User: This site mixes exposed hydrophobic side chains with charged ones, mostly along strands, so a binder has to cover the greasy parts without stranding the charges. The target is a bacterial citrate lyase acyl carrier protein, and the binder is a nanobody.

Target: MNIKKQAISGTLLSNDCLVAIEPGDGDIEIQIESIVKDAFGDQIEKAIREKLSEMNIVSCRVKIEDKGALDCTIKARVEVAVNRSYE

Starting binder: QVQLVEYGGGSVQAGGYLRLSCVASGSISSFDILGWYRQAPGKERELVASIHRDGRIDYADSVKGRFTISRDNAKNTVYLQMNSLKPEDTAVYYCAALRVTHDFTRYWGQGTQVTVSS

Folding the sequences together gives this model.
Amino acid sequence: MNIKKQAISGTLLSNDCLVAIEPGDGDIEIQIESIVKDAFGDQIEKAIREKLSEMNIVSCRVKIEDKGALDCTIKARVEVAVNRSYE
Amino acid sequence: QVQLVEYGGGSVQAGGYLRLSCVASGSISSFDILGWYRQAPGKERELVASIHRDGRIDYADSVKGRFTISRDNAKNTVYLQMNSLKPEDTAVYYCAALRVTHDFTRYWGQGTQVTVSS
Repeated sequence: MNIKKQAISGTLLSNDCLVAIEPGDGDIEIQIESIVKDAFGDQIEKAIREKLSEMNIVSCRVKIEDKGALDCTIKARVEVAVNRSYE
Repeated sequence: QVQLVEYGGGSVQAGGYLRLSCVASGSISSFDILGWYRQAPGKERELVASIHRDGRIDYADSVKGRFTISRDNAKNTVYLQMNSLKPEDTAVYYCAALRVTHDFTRYWGQGTQVTVSS
């Protein structure tokens, strides 16, 4: 499936994250801003990539600002952003 | 470059009301998210309320039912109506505007003090 337009999900409330997704150039590019990036940046990227793979997305740009979200929250925000990008 | 200026801060007794305004030097309709943050002494700045371009609104649990965010695009102004104020609402309140599409560009106001005495 292809990302068709820019979309946003989530919030910048504590324990949440804000996710923006847009069409890519043939691969997946992820930019992370997190209060815990040094300690958990790889885990945040892994959660995003796992969810995108699960949804069969092979090309997009993702930007995330994380306020300490759990992996399940990150994955939920990614899924909502993908779904909104089709509307 | 967009400038944001907050108005309406001050001192009130617990149970009182205040309305904050944030006036932008440019069109607020160009932002994806407009919001109010606050920072109490010794604490980190926290999101209080946000309003999205499509009309979605989010509130911190501590203010739900008491605070209302709104906007007037014609006046390039974002509002925060604060009802039933408590001493724990004492903080500097900041207006923020965020353009998320393409990159995360964020603008902040200088802040306005809100003091709630018991």

Where do they meet?

Expert: In the binder's CDR3, F104 rests on target L18, A20, K63 and E65, and R106 forms a salt bridge with target E65. CDR1, CDR2 and framework L47 add contacts with target I8, T11, L12, L13 and L18. Numbering runs sequentially along each chain, with no antibody scheme. All structures and binding effects here come from computation, not measurement.

User: The first mutant swaps D to F at position 32 and H to L at position 102. Binder D32 lies against target I8, and H102 has a backbone hydrogen bond to target K63. What happens?

Expert: It is predicted to bind far more weakly than the start. No reliable pose emerges, so contacts cannot show which swap is responsible.

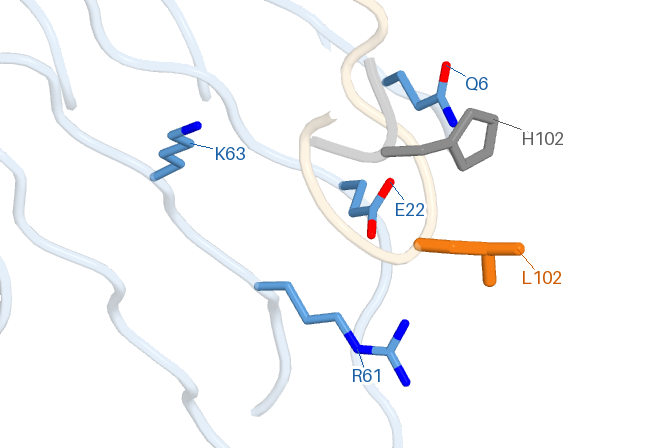
H to L at position 102 near target Q6, E22, R61 and K63, with the old side chain gray, the new one orange and target residues blue. Here and below, any dashes link polar atoms that lie close in one sampled model; only those that persist from model to model count as bonds in the text.

User: What about D to W at position 54, D to E at 58 and Y to L at 59? In CDR2, D54 has no steady partner, D58 sits on target T11, and Y59 grazes target L13.

Expert: Predicted binding is again much weaker, so the start remains the best design so far. The binder's placement is uncertain, leaving the cause open.

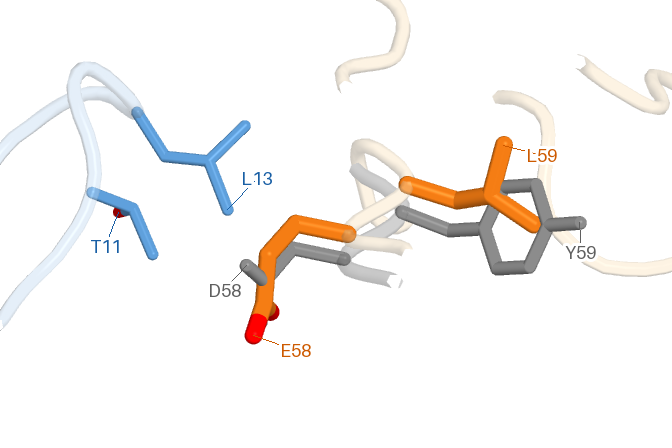
D to E at position 58 and Y to L at 59, with target T11 and L13.

User: Next come D to T at position 32, L to Y at 98 and F to K at 104. Binder D32 touches target I8, L98 brushes target L12 and L18, and F104 covers the patch around target A20.

Expert: This mutant is predicted to bind far more weakly, with no dependable pose. Lysine plausibly suits a hydrophobic patch beside target K63 poorly, though the other swaps may contribute.

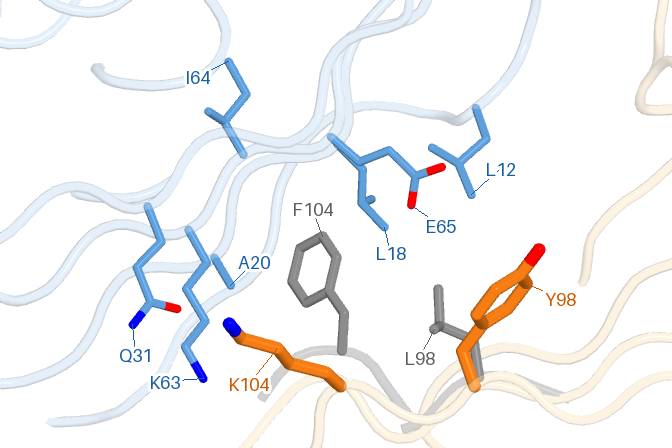
F to K at position 104 and L to Y at 98, overlaid on the earlier pose near target L12, L18, A20 and K63.

User: And D to L at position 103 with F to W at 104? Binder D103 only skims target K63, next to the patch under binder F104.

Expert: The pair is predicted to bind more tightly and becomes the best design so far. L103 nestles against target A20, I21, E22, R61, V62 and K63, with a backbone hydrogen bond to E22. W104 keeps the old ring's partners and adds target V19 and I64, although binder D32 and I33 lose their packing. Together, the new side chains probably bury more of the strands, including the nonpolar stems of charged residues.

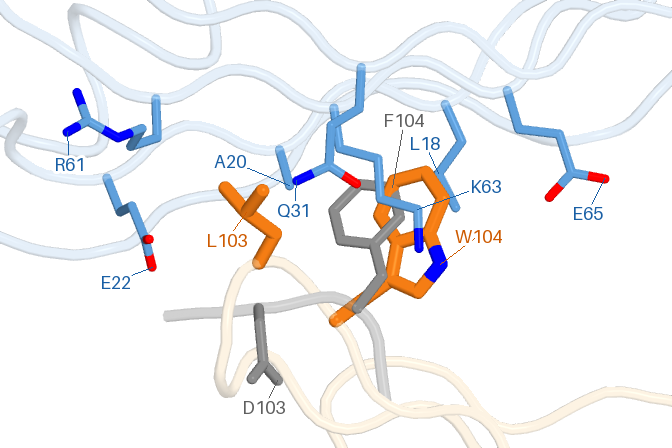
F to W at position 104 and D to L at 103, overlaid in the new pose near target L18, A20, E22 and K63.

User: Take Y to W at position 59 and L to Y at 103. Binder Y59 grazes target L13, while L103 lies across the strands bearing target E22 and K63.

Expert: Binding is predicted to be weaker. W59 still only grazes target L13, and Y103 keeps just a light touch on target K63. CDR1 regains its packing, but W104 leaves target A20. Tyrosine may be too bulky for leucine's place.

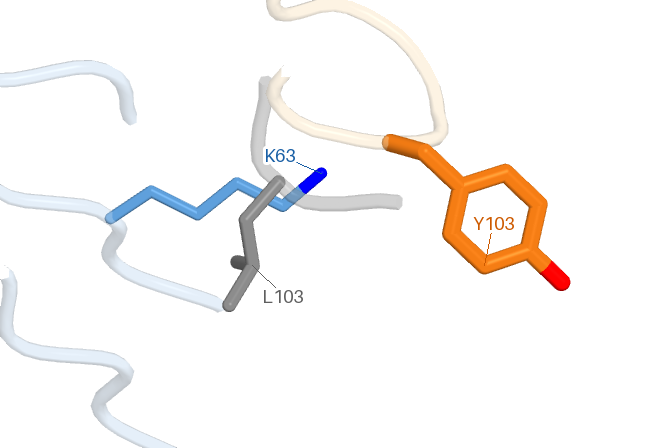
L to Y at position 103, overlaid in the new pose beside target K63.

User: How about H to S at position 102 and L to F at 103? Binder H102 now has a backbone hydrogen bond to target Q6, and L103 spans those same strands.

Expert: This too is predicted to bind more weakly. S102 hardly reaches target E22 and R61, and F103 has no lasting contact. Both aromatic replacements lose leucine's packing, which suggests that shape matters here as well as hydrophobicity.

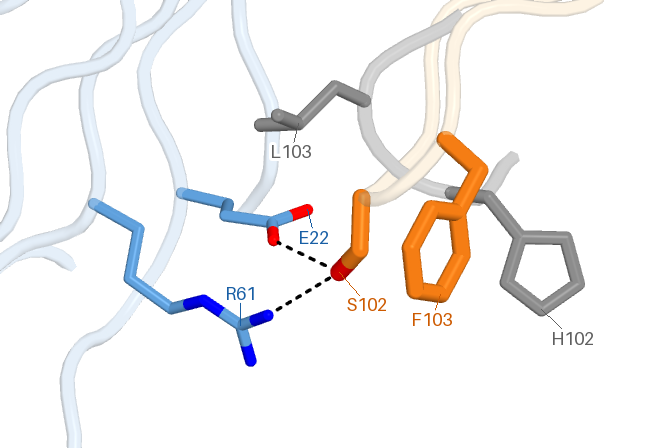
L to F at position 103 and H to S at 102, overlaid in the new pose near target E22 and R61.

User: What of Y to W at position 59 with T to K at 101? The old residues lightly touch target L13 and Q6, respectively.

Expert: Predicted binding is about the same, and neither swap is kept. The new side chains make the same glancing contacts, probably because both sit at the rim.

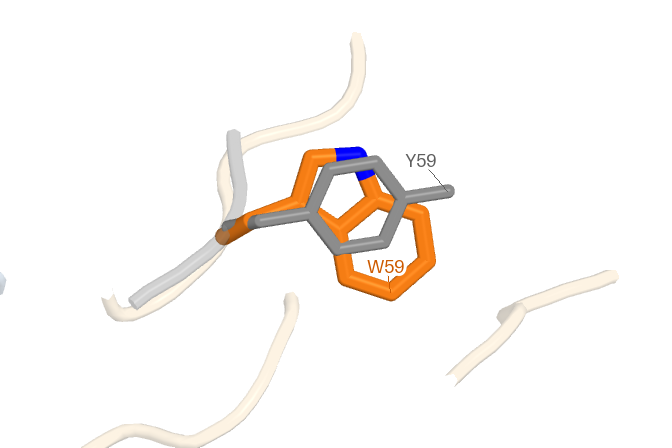
Y to W at position 59, with no target residue near enough to draw.

User: Then D to E at position 58 and L to I at 98? Binder D58 rests on target T11, and L98 currently on target I8.

Expert: The prediction is essentially unchanged, so the best design so far stands. E58 reaches target T11 and L13, while I98 only brushes target I8, L12 and L18. These conservative swaps may each matter little, or may offset each other.

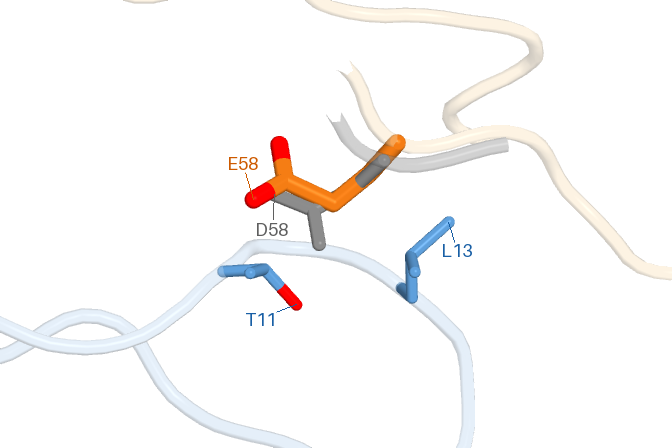
D to E at position 58, with target T11 and L13.

User: Consider V to L at position 100 and H to N at 102. Binder V100 lies against target Q6 and I8, and H102 has its backbone bond to target Q6.

Expert: Tighter binding is predicted, and both swaps carry forward. L100 covers target Q6, A7 and I8 and takes over the backbone bond to Q6, while N102 hydrogen-bonds to target R61. Leucine's longer reach and asparagine's compact amide may both help.

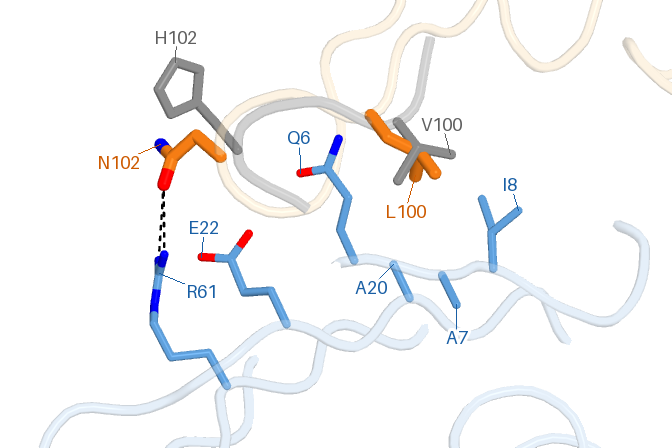
V to L at position 100 and H to N at 102, with target Q6, A7, I8 and R61.

User: What about L to D at position 103 and W to D at 104? Both old residues contact target A20 and K63, with L103 extending to target E22 and W104 to target E65.

Expert: The mutant is predicted to bind far more weakly and has no convincing pose. The aspartates likely remove hydrophobic cover while bringing negative charge near the target's glutamates.

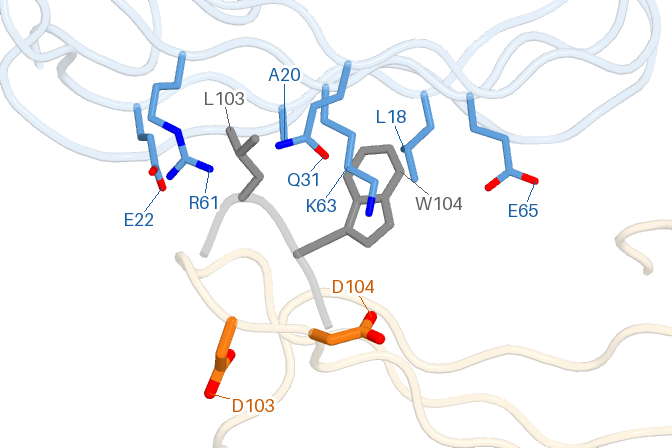
L to D at position 103 and W to D at 104, overlaid on the earlier pose near target A20, E22, K63 and E65.

User: Next are D to I at position 32, R to G at 56 and N to H at 102. Binder D32 now lacks a steady partner, R56 sits near the like-charged target R84, and N102 bonds to target R61.

Expert: Predicted binding weakens. I32 skims target I8, G56 has no stable contact, and H102 hydrogen-bonds to target E22. L100 loses target A7, and its backbone bond to target Q6 passes to binder T101. That loop shift may outweigh any relief of charge repulsion.

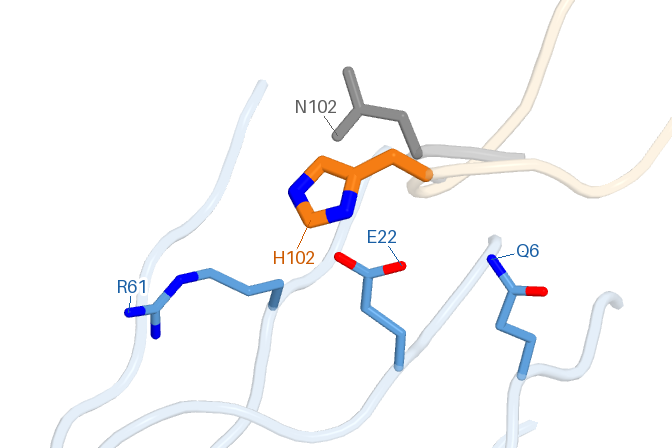
N to H at position 102, with target Q6, E22 and R61.

User: And S to R at position 30, D to I at 32 and L to F at 98? Binder S30 and D32 have no steady contacts, and L98 just grazes target I8 and L18.

Expert: This mutant is predicted to bind more tightly, making it the best design so far. I32 settles on target I8 and F98 on target L12 and L18, while R30 finds no regular partner. Fuller hydrophobic coverage is the likely reason, though no single swap can take the credit.

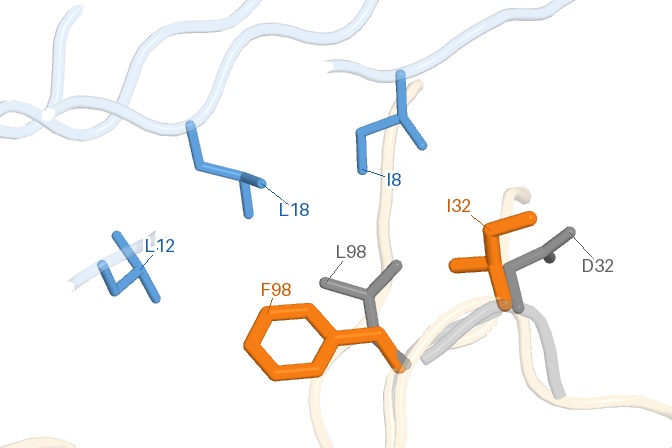
L to F at position 98 and D to I at 32, with target I8, L12 and L18.

User: Take L to V at position 100 and W to F at 104. Binder L100 runs along target Q6 to I8. W104 covers target L18 to A20 and K63 to E65, now with a backbone bond to K63.

Expert: Much weaker binding is predicted, without a trustworthy pose. The smaller side chains may leave gaps, but both occur in the starting design, so size alone does not explain the loss of a pose.

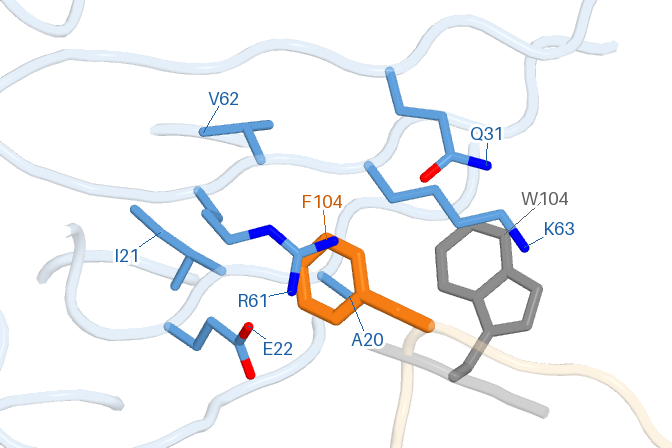
W to F at position 104, with target A20, E22, R61 and K63.

User: What if F to L at position 98 accompanies L to V at 100? Binder F98 leans on target L12 and L18, and L100 on target Q6, A7 and I8.

Expert: That combination is predicted to bind far more weakly. L98 merely brushes target I8 and L18, and V100 keeps only its packing against target Q6. Both seem too small to cover this surface as fully.

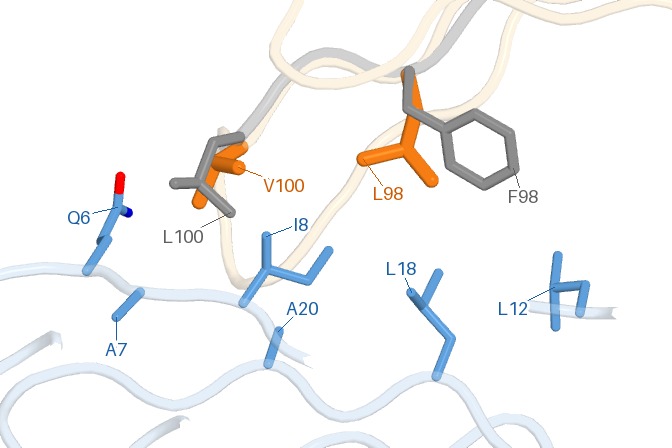
L to V at position 100 and F to L at 98, with target Q6, I8, L12 and L18.

User: How about L to I at position 100 and N to W at 102? Binder L100 has those same contacts, while N102 now only skims target Q6 and E22.

Expert: Predicted binding is far weaker, and the placement is unresolved. Isoleucine's branching next to the backbone or tryptophan's bulk could disturb the loop, but there are no reliable contacts to check.

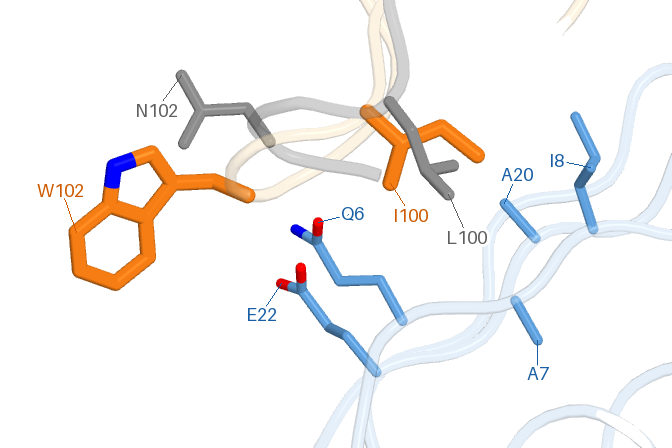
L to I at position 100 and N to W at 102, with target Q6, A7, I8 and E22.

User: And L to V at position 100 with L to D at 103? Besides their packing, these leucines make backbone bonds to target Q6 and E22, respectively.

Expert: The mutant is predicted to bind much more weakly, with no clear pose. Shortening one leucine and replacing the other with a charge probably loosens CDR3's hold on the strands.

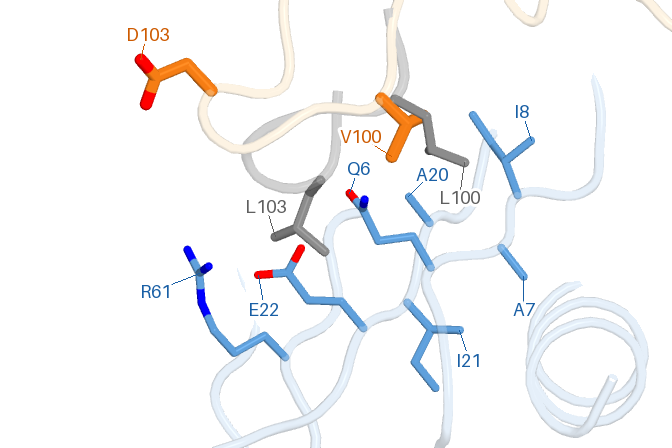
L to D at position 103 and L to V at 100, overlaid on the earlier pose near target Q6, I8, A20 and E22.

User: What about T to I at position 101 and R to Y at 106? Binder T101 grazes target Q6, and R106 forms salt bridges with target E33 and E65.

Expert: Far weaker binding is predicted. I101 has no steady contact, and Y106 only brushes target L12 and E65. L103 also loses target V62 and its backbone bond to target E22. Removing the charge that pairs with the glutamates is a likely cause, though that swap is not tested alone.

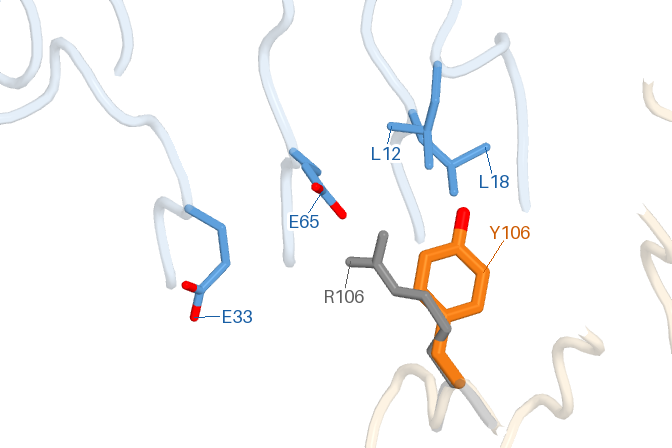
R to Y at position 106, with target L12, L18, E33 and E65.

User: Which design is best overall, and what does this target want?

Expert: It is the one carrying R30, I32, F98, L100, N102, L103 and W104. It is predicted to bind far more tightly than the start, with moderate confidence in the modelled interface.

Final binder: QVQLVEYGGGSVQAGGYLRLSCVASGSISRFIILGWYRQAPGKERELVASIHRDGRIDYADSVKGRFTISRDNAKNTVYLQMNSLKPEDTAVYYCAAFRLTNLWTRYWGQGTQVTVSS

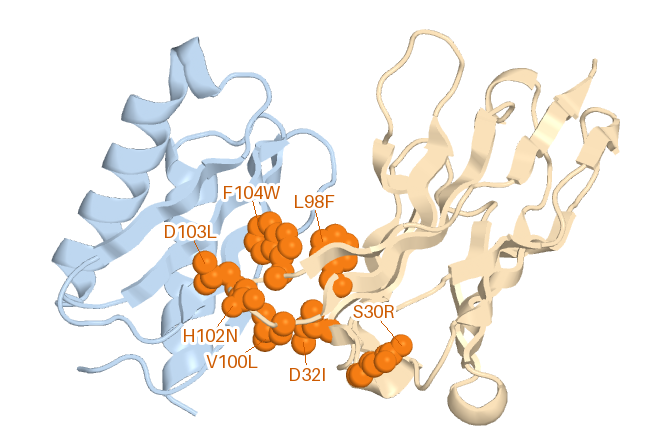
The whole final complex, with the target pale blue, the binder pale orange and side chains that differ from the start as orange spheres.

The predictions favor a CDR3 that lays well-fitted hydrophobic side chains across the target's strands. That means leucine at binder position 100 along target Q6 to I8, leucine at 103 between target E22 and K63, and tryptophan at 104 over target L18 to A20, each also making a backbone hydrogen bond. Phenylalanine at 98 and isoleucine at 32 extend the cover over target I8, L12 and L18. Compact, polar asparagine appears to suit 102, and arginine at 106 complements target E33 and E65.

They disfavor charges at 103 and 104, aromatic rings at 103, valine or isoleucine at 100, large hydrophobic residues at 102, and loss of the positive charge at 106. Because every mutant combines swaps, these preferences are inferences, strongest where several mutants agree.